# Fitting a nanobody to an acidic face of a BrnT toxin

How does a binder grip a surface crowded with carboxylates? Aspartate and glutamate are comfortable in water, and covering them costs energy that new interactions must repay. This site on a bacterial BrnT family toxin poses that problem, with acidic residues spread across a helix and neighbouring strands, among a few hydrophobic side chains.

All the complexes here are computer models, and every outcome is predicted from them rather than measured.

The target sequence: MEITEFEWDDNNIEHIAKHSVSSDEIEEVAFDDDPWIRKGRKDTRYMLGYTIAGRYLFVVYVLKDKGTARVITSMDMDEKTRKLYKRRGK

The starting nanobody: QLQLVESGGGLVQAGGSLRLSCTASGSLGNSGWFRQGPGKEREFVAYIRSDGGSTYYADSVKGRFTISRDNAKNTLYLQMNSLKSEDTAVYYCAARYSSGGRSRFVWGKGTRVTVSS

Computed backbone of the complex, before any changes:
């Protein structure tokens, strides 16, 4: 089931703000390009992509019943991860 | 629920100009323009954030296109100058919509731009 919307509350907004990431940026990653989705640990998923401004983000989320994503955490990709991302499917 | 309606598309000669408008049924959040040319995938064109008007452009349109917004009219604009045949596409407006702790991007139906050589 693909992501159709995001669930935000003060808790997860404040958590990603510790990594200087905003909800706007995460939604840009999901929206603008074909993000790279991977299975995470337990019930989580990883979303790798970049914002409109060109910031490369690694996003951890849980997918709920209605295609709603709840973000757990997010941070900048390191250089190794960015290189893997850029070579995906190419 | 937010609704977006594009207008201003049409037929124009290469080197010409057009201004596209996108009128929203409510306040615009972060918003932008995308386009889909014949036989191509939809691509990013221009984007403006609501936080202070930071703007972003695809390399193919930098220096030729200008995105702007009028918050009082809930309207997003795309000024397209020095048009080329490769700018021929259906242009779509998209904007972020948030309600009840849920957020997503909403799309307009598109407006067609044809650039003749």
């Amino acid at each position: 089931m693909e992501i159709t919307e995001f669930e935000w509350d003060d808790n997860n907004i404040e958590h990603i703000a510790k990594h200087s990431v905003s909800s706007d940026e995460i939604e840009e990653v999901a929206f603008d390009d074909d993000p790279w989705i991977r299975k995470g640990r337990k019930d989580t998923r990883y979303m790798l992509g970049y914002t409109i401004a060109g910031r490369y983000l690694f996003v951890v989320y849980v997918l709920k019943d209605k295609g709603t994503a709840r973000v757990i955490t997010s941070m900048d990709m390191d250089e190794k991860t960015r290189k893997l991302y850029k070579r995906r499917g190419k | 629920q937010l609704q977006l309606v594009e207008s201003g598309g049409g037929l124009v000669q290469a080197g010409g100009s057009l201004r596209l408008s996108c009128t929203a049924s409510g306040s615009l959040g972060n918003s932008g323009w995308f386009r889909q040319g014949p036989g191509k995938e939809r691509e990013f064109v221009a984007y403006i954030r609501s936080d202070g008007g930071s703007t972003y452009y695809a390399d193919s349109v930098k220096g030729r296109f200008t995105i702007s917004r009028d918050n009082a009219k809930n309207t997003l604009y795309l000024q397209m100058n020095s048009l080329k045949s490769e700018d021929t596409a259906v242009y779509y407006c998209a904007a972020r919509y948030s309600s009840g702790g849920r957020s997503r991007f909403v799309w307009g139906k598109g407006t067609r731009v044809t650039v003749s050589s």

Numbering runs sequentially along each chain, without an antibody scheme. Initially, binder Arg49 and Arg96 face the target's acidic helix, aromatic side chains cover target Phe31 and Ile52, and binder Gly101 and Ser103 pair with the backbone of target Trp8 and Phe6. Each step mutates the parent sequence, meaning the best design so far.

## Step 1: p.Arg49Tyr and p.Arg96Lys

With p.Arg49Tyr and p.Arg96Lys, predicted binding is essentially unchanged. Binder Tyr49 replaces a salt bridge to target Glu28 with a hydrogen bond and packing, while binder Tyr47 loses that glutamate. Binder Lys96 keeps the salt bridges to target Asp24 and Glu27 but drops the hydrogen bond to Ser23. The parent sequence stays.

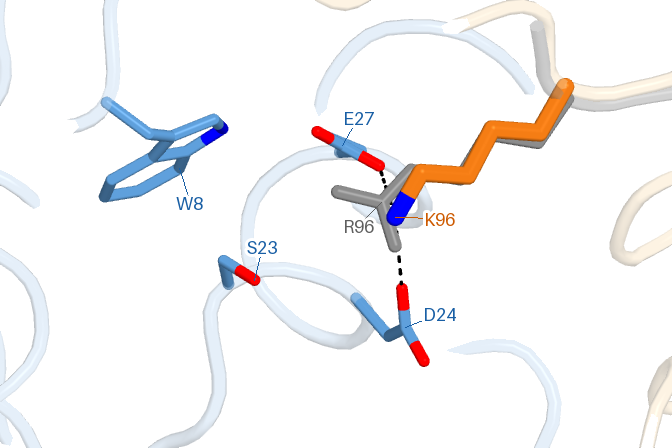
Binder p.Arg96Lys, with the old side chain gray, the new one orange, and target residues including Ser23, Asp24 and Glu27 blue. Only one of the repeated predictions is pictured each time, with dashes for its possible hydrogen bonds; the text follows the consensus of the predictions, so the two can differ.

## Step 2: p.Asn30Ser and p.Arg96Lys

Pairing p.Asn30Ser with p.Arg96Lys ranks worse and is not kept. Binder Ser30 only grazes target Asp24, to which asparagine makes a hydrogen bond, and the lysine again misses target Ser23. Loosening both neighbouring contacts together may explain the decline.

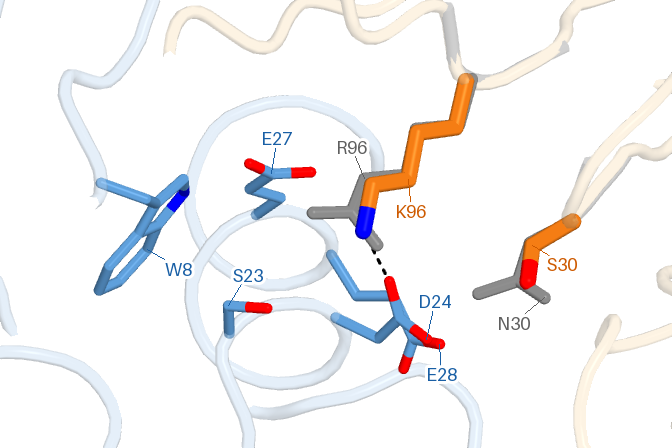
Binder p.Arg96Lys and p.Asn30Ser beside target Ser23, Asp24, Glu27 and Glu28.

## Step 3: p.Tyr47Arg and p.Arg96Ser

After p.Tyr47Arg and p.Arg96Ser, predicted affinity decreases sharply. In the parent sequence, which is retained, Tyr47 rests against target Glu28 and Ile52, and binder Arg96 pairs with target Asp24 and Glu27. The variant cannot be placed reliably, so what becomes of these contacts is unknown.

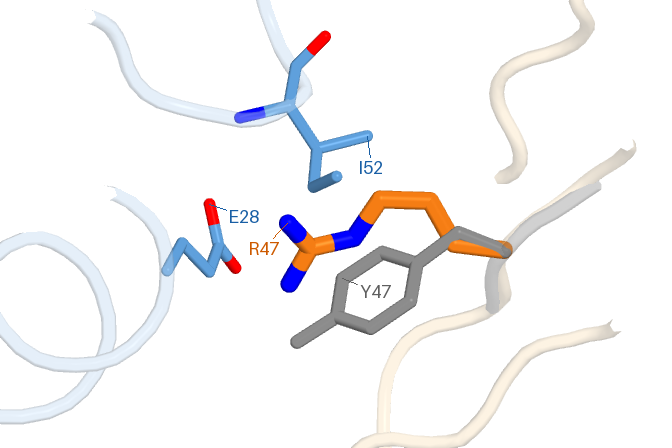
Binder p.Tyr47Arg overlaid on the parent's pose, near target Glu28 and Ile52.

## Step 4: p.Asn30Gln and p.Tyr56Leu

The combination of p.Asn30Gln and p.Tyr56Leu ranks far worse and is dropped. It alters the binder's hydrogen bond partner for target Asp24 and removes the ring lying against target Ile52 and Ala53. Leucine may cover that patch poorly, but there is no trustworthy model to check.

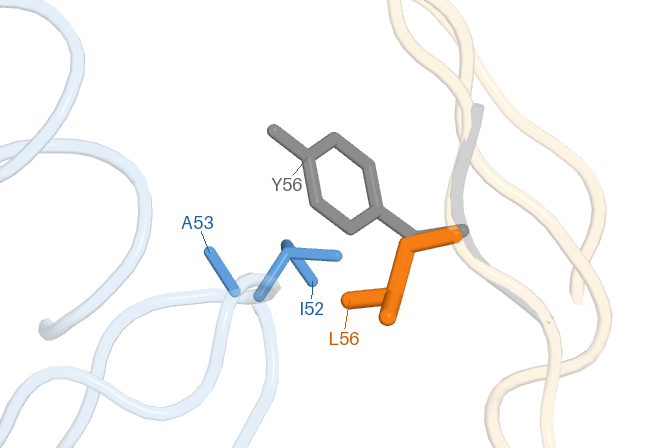
Binder p.Tyr56Leu superimposed on the parent's pose, beside target Ile52 and Ala53.

## Step 5: p.Asn30Ser and p.Phe105Arg

With p.Asn30Ser and p.Phe105Arg, predicted affinity increases. Binder Phe105 lies against target Glu27 and Phe31; arginine keeps the Phe31 contact and adds a salt bridge to target Asp32. Its long chain and charged tip suit an aromatic ring next to an acid.

This time binder Ser30 holds the hydrogen bond to target Asp24, and binder Arg96 settles against target Ser23 and Asp24. Binder Phe34 and Trp107 leave target Phe31, and binder Tyr47 loses its hydrogen bond. The new salt bridge plausibly outweighs these losses, though neither mutation is tested alone. Both enter the parent sequence.

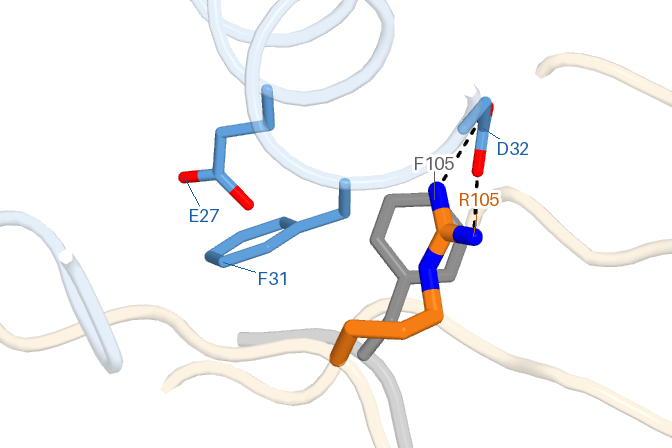
Binder p.Phe105Arg with target Glu27, Phe31 and Asp32.

## Step 6: p.Tyr97Asp and p.Arg105Pro

Introducing p.Tyr97Asp and p.Arg105Pro reduces predicted binding. Binder Pro105 still meets target Phe31 but cannot pair with Asp32. Binder Arg96 picks up that acid while releasing target Ser23. Binder position 97 has no lasting target contact before or after, so any effect there is probably indirect. Neither mutation is kept.

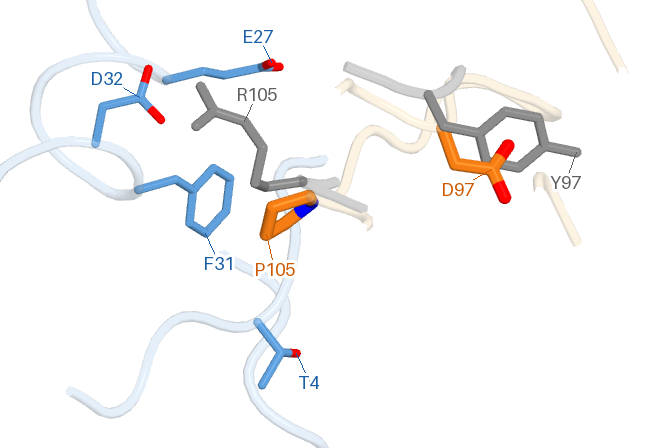
Binder p.Arg105Pro and p.Tyr97Asp, shown with target Glu27, Phe31 and Asp32.

## Step 7: p.Ser103Asn and p.Arg104Tyr

The variant carrying p.Ser103Asn and p.Arg104Tyr ranks far worse, leaving the parent sequence in place. Binder Ser103 normally bonds to target Phe6 through its backbone and to Glu27 through its side chain, while binder Arg104 leans on target Glu5. Bulkier residues might disturb this pairing, but no dependable pose emerges.

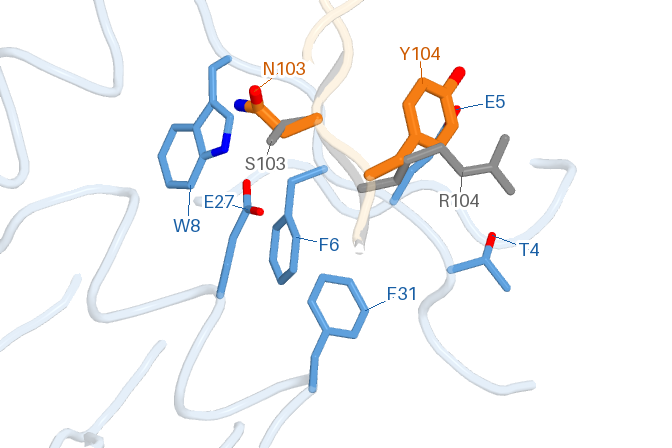
Binder p.Ser103Asn and p.Arg104Tyr placed on the parent's pose, near target Glu5, Phe6 and Glu27.

## Step 8: p.Ser103Val and p.Arg104His

Under p.Ser103Val and p.Arg104His, the modelled interface deteriorates badly. Binder Val103 preserves the backbone pairing and touches target Trp8 and Glu27, but has no hydroxyl to offer the carboxylate. Binder His104 still contacts target Glu5, while binder Arg96 loses target Ser23. Covering an acid without bonding to it may be costly. The pair is discarded.

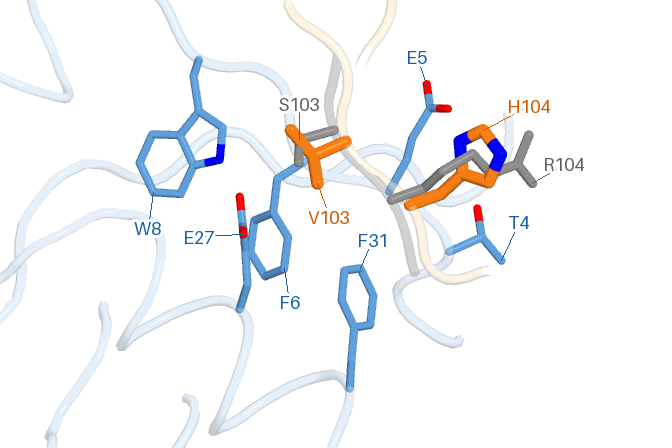
Binder p.Ser103Val and p.Arg104His against target Glu5, Phe6, Trp8 and Glu27.

## Step 9: p.Tyr47Lys and p.Arg96Asn

Together, p.Tyr47Lys and p.Arg96Asn improve predicted binding, and both join the parent sequence. Binder Lys47 gives up tyrosine's contact with target Ile52 but forms salt bridges to target Glu28 and Asp32. Binder Asn96 trades arginine's network across target Ser23, Asp24 and Glu27 for a hydrogen bond to Glu27.

Net charge is the same, which suggests that placement of the charge matters. The contacts do not explain why the similar pair in step 3 fares so differently.

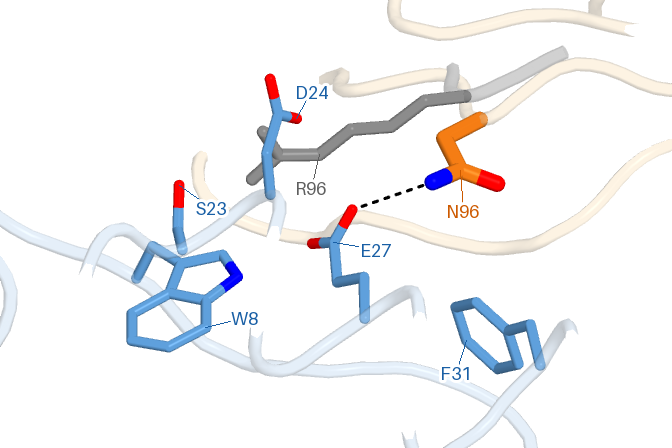
Binder p.Arg96Asn facing target Ser23, Asp24 and Glu27.

## Step 10: p.Arg102Tyr and p.Arg105Phe

With p.Arg102Tyr and p.Arg105Phe, predicted affinity decreases steeply. Binder Tyr102 retains packing against target Glu5, Glu7 and Thr68 and bonds to Glu7, but lacks arginine's salt bridges to Glu5 and Asp65. Binder Phe105 gains contacts around target Thr4 and Phe6 while losing Asp32. The nanobody also shifts, breaking its Ser30 bond to target Asp24. Added packing apparently cannot repay these losses, and the parent sequence stands.

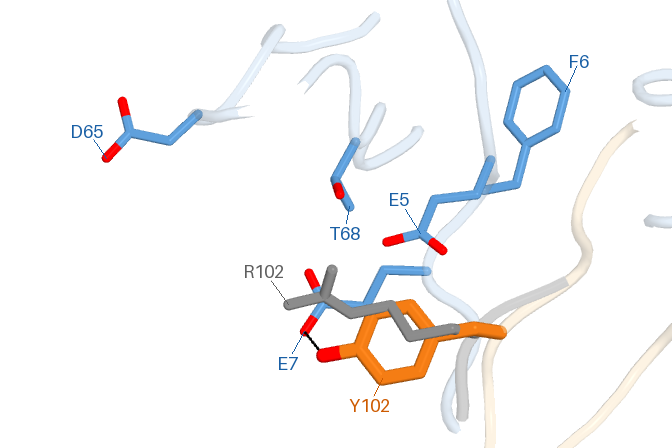
Binder p.Arg102Tyr among target Glu5, Glu7, Asp65 and Thr68.

## Step 11: p.Asn96Asp and p.Ser103Asn

Combining p.Asn96Asp with p.Ser103Asn greatly reduces predicted binding, so neither is adopted. Both original binder residues hydrogen-bond to target Glu27. Aspartate could repel that acid and asparagine could crowd it, although the complex is too uncertain to confirm either idea.

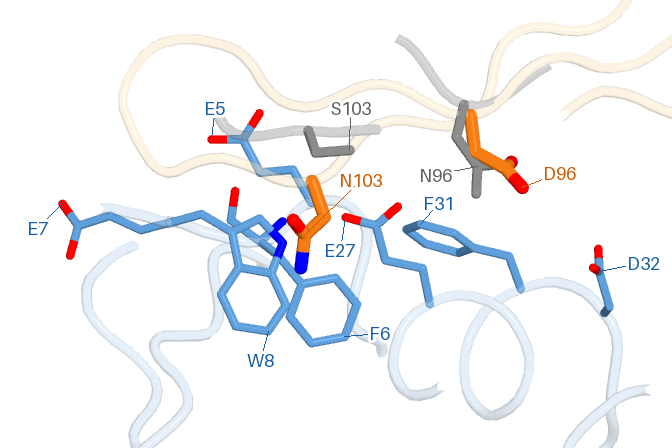
Binder p.Ser103Asn and p.Asn96Asp mapped onto the parent's pose, near target Phe6, Trp8 and Glu27.

## Step 12: p.Gly101Ser and p.Arg102Ile

The design with p.Gly101Ser and p.Arg102Ile ranks about level with the parent sequence, which stays. Binder Ser101 keeps the backbone bond to target Trp8. Binder Ile102 lies against target Glu5 and Glu7 but loses the salt bridges and the contact with Thr68. Positive charge here may therefore be dispensable, unless the serine compensates.

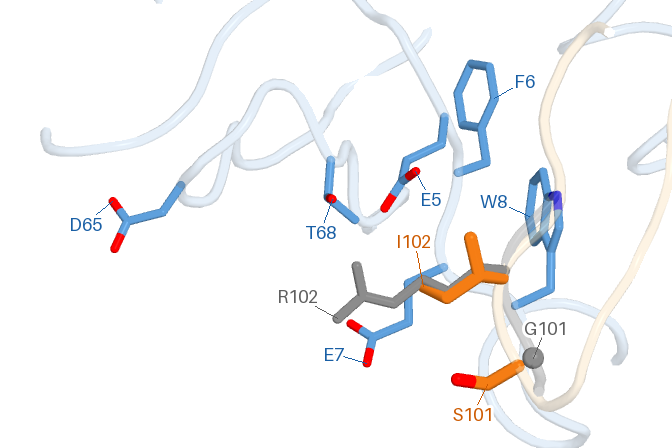
Binder p.Arg102Ile and p.Gly101Ser alongside target Glu5, Glu7, Trp8 and Asp65.

## Step 13: p.Arg102Ile and p.Arg105Pro

When p.Arg102Ile comes with p.Arg105Pro, the modelled interface deteriorates severely. The isoleucine behaves as before, but binder Pro105 leaves target Phe31 and Asp32 and only brushes Thr4. Binder Lys47 loses target Glu28, and binder Ser30 loses target Asp24. Comparison with step 12 points to proline as the likelier cause. The variant is set aside.

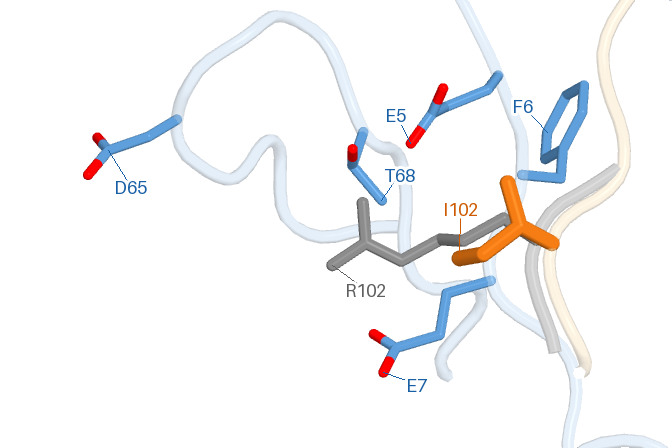
Binder p.Arg102Ile near target Glu5, Glu7, Asp65 and Thr68.

## Step 14: p.Ser30Lys and p.Arg105Val

Mutations p.Ser30Lys and p.Arg105Val bring a large decrease in predicted affinity and are not carried forward. Binder Lys30 replaces a hydrogen bond with salt bridges to target Asp24 and Glu27, while binder Val105 keeps target Phe31 but loses Asp32. The nanobody moves, separating its Lys47 from target Glu28 and its Phe44 from target Ile52. New salt bridges need not add up to a better interface.

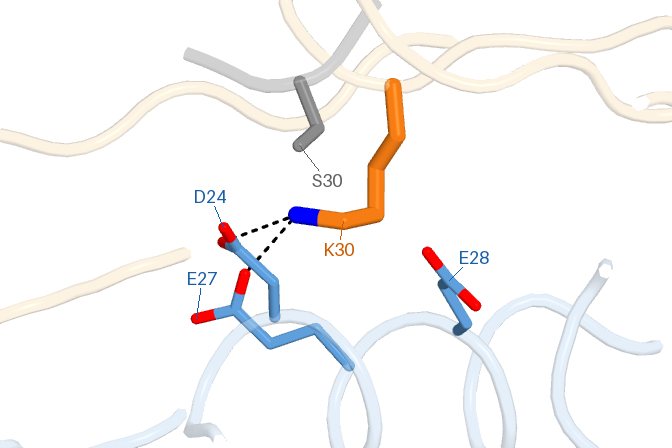
Binder p.Ser30Lys beside target Asp24, Glu27 and Glu28.

## Step 15: p.Ser30Asp and p.Arg49Leu

With p.Ser30Asp and p.Arg49Leu, the design ranks far worse and is rejected. Binder Asp30 puts negative charge near target Asp24 and Glu28, in place of serine's hydrogen bond. Binder Leu49 loses the salt bridge to target Glu28 and finds no stable partner. Repulsion and lost attraction probably compound each other.

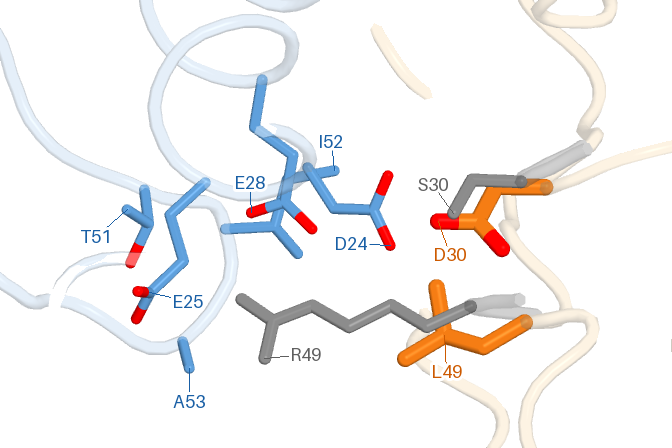
Binder p.Arg49Leu and p.Ser30Asp with target Asp24, Glu28 and Ile52.

## Step 16: p.Arg102Thr and p.Ser103His

Following p.Arg102Thr and p.Ser103His, predicted binding is strongly reduced. Binder Thr102 keeps only packing against target Glu5 and Glu7, much like isoleucine. Binder His103 preserves the bonds to target Phe6 and Glu27 and presses against Trp8, while binder Arg104 loses target Glu5. Histidine's bulk may matter, though the contacts do not clearly explain so large a drop. The parent sequence remains.

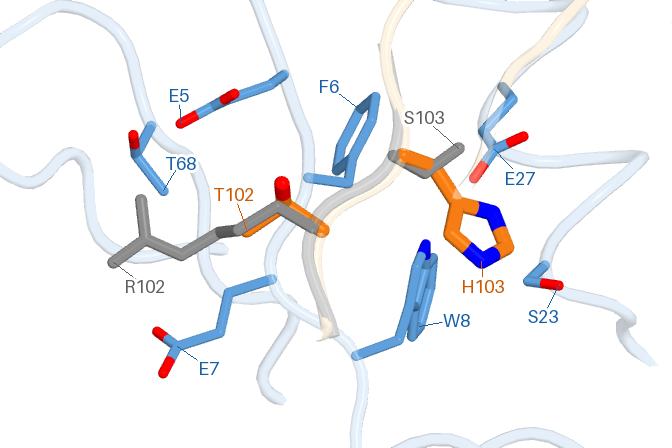
Binder p.Ser103His and p.Arg102Thr amid target Glu5, Phe6, Trp8 and Glu27.

## Step 17: p.Tyr56Trp and p.Ser103Met

The pair p.Tyr56Trp and p.Ser103Met ranks much worse and goes no further. It enlarges the binder's ring at target Ile52 and Ala53 and swaps the hydroxyl facing target Glu27 for a long nonpolar chain. Crowding is plausible, but without a reliable bound structure it remains a guess.

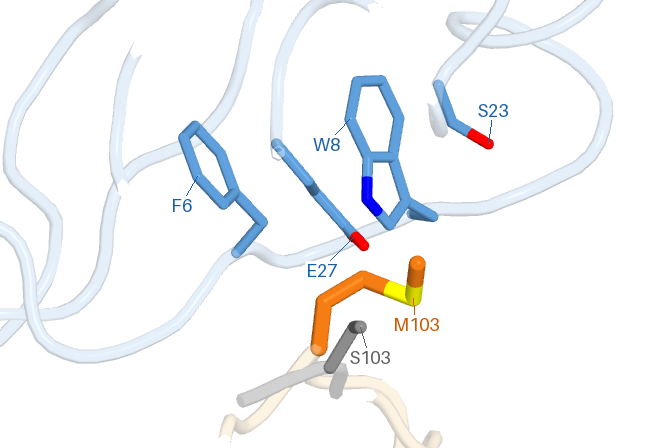
Binder p.Ser103Met overlaid on the parent's pose, by target Phe6, Trp8 and Glu27.

## Step 18: p.Lys47Tyr and p.Arg102Glu

With p.Lys47Tyr and p.Arg102Glu, predicted affinity decreases greatly. Binder Tyr47 regains target Ile52 but forfeits the salt bridges to Glu28 and Asp32. Binder Glu102 sets a carboxylate beside target Glu5, presumably turning attraction into repulsion. Neither is kept.

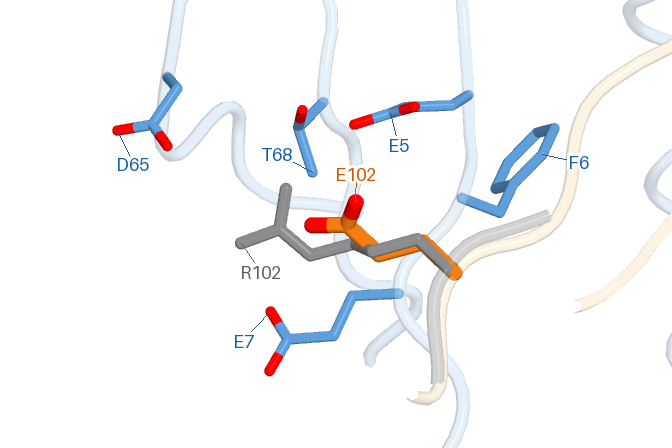
Binder p.Arg102Glu facing target Glu5, Glu7, Asp65 and Thr68.

## The resulting design: p.Asn30Ser, p.Tyr47Lys, p.Arg96Asn and p.Phe105Arg

The best design overall combines the mutations of steps 5 and 9. It ranks far better than the starting nanobody, and its interface is confidently predicted.

Its sequence: QLQLVESGGGLVQAGGSLRLSCTASGSLGSSGWFRQGPGKEREFVAKIRSDGGSTYYADSVKGRFTISRDNAKNTLYLQMNSLKSEDTAVYYCAANYSSGGRSRRVWGKGTRVTVSS

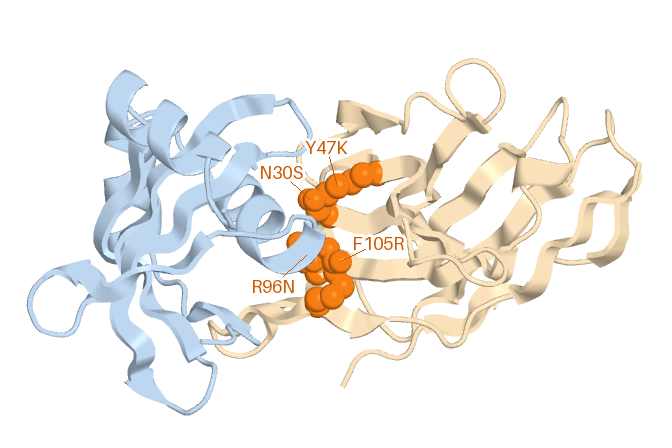
The whole final complex, with the target pale blue, the binder pale orange and the mutated side chains as orange spheres.

## What this target wants from a binder

The predictions favor long, positive side chains aimed at target Glu28 and Asp32, supplied by binder Lys47, Arg49 and Arg105, the last also covering target Phe31. Compact polar residues, binder Ser30 and Asn96, suffice at target Asp24 and Glu27, while aromatic binder Phe44 and Tyr56 cover target Ile52.

Along the target's strand, the models favor backbone pairing through binder positions 101 and 103, with a small serine at 103 bonding to target Glu27. Every variant that replaces this serine ranks far worse. Binder Arg102 suits the nearby acids, although isoleucine is tolerated alongside Ser101.

The predictions argue against acidic residues at binder positions 30, 96 and 102, extra bulk at 103, and giving up arginine at 105. Because the mutations all come in pairs, each single-position preference remains an inference.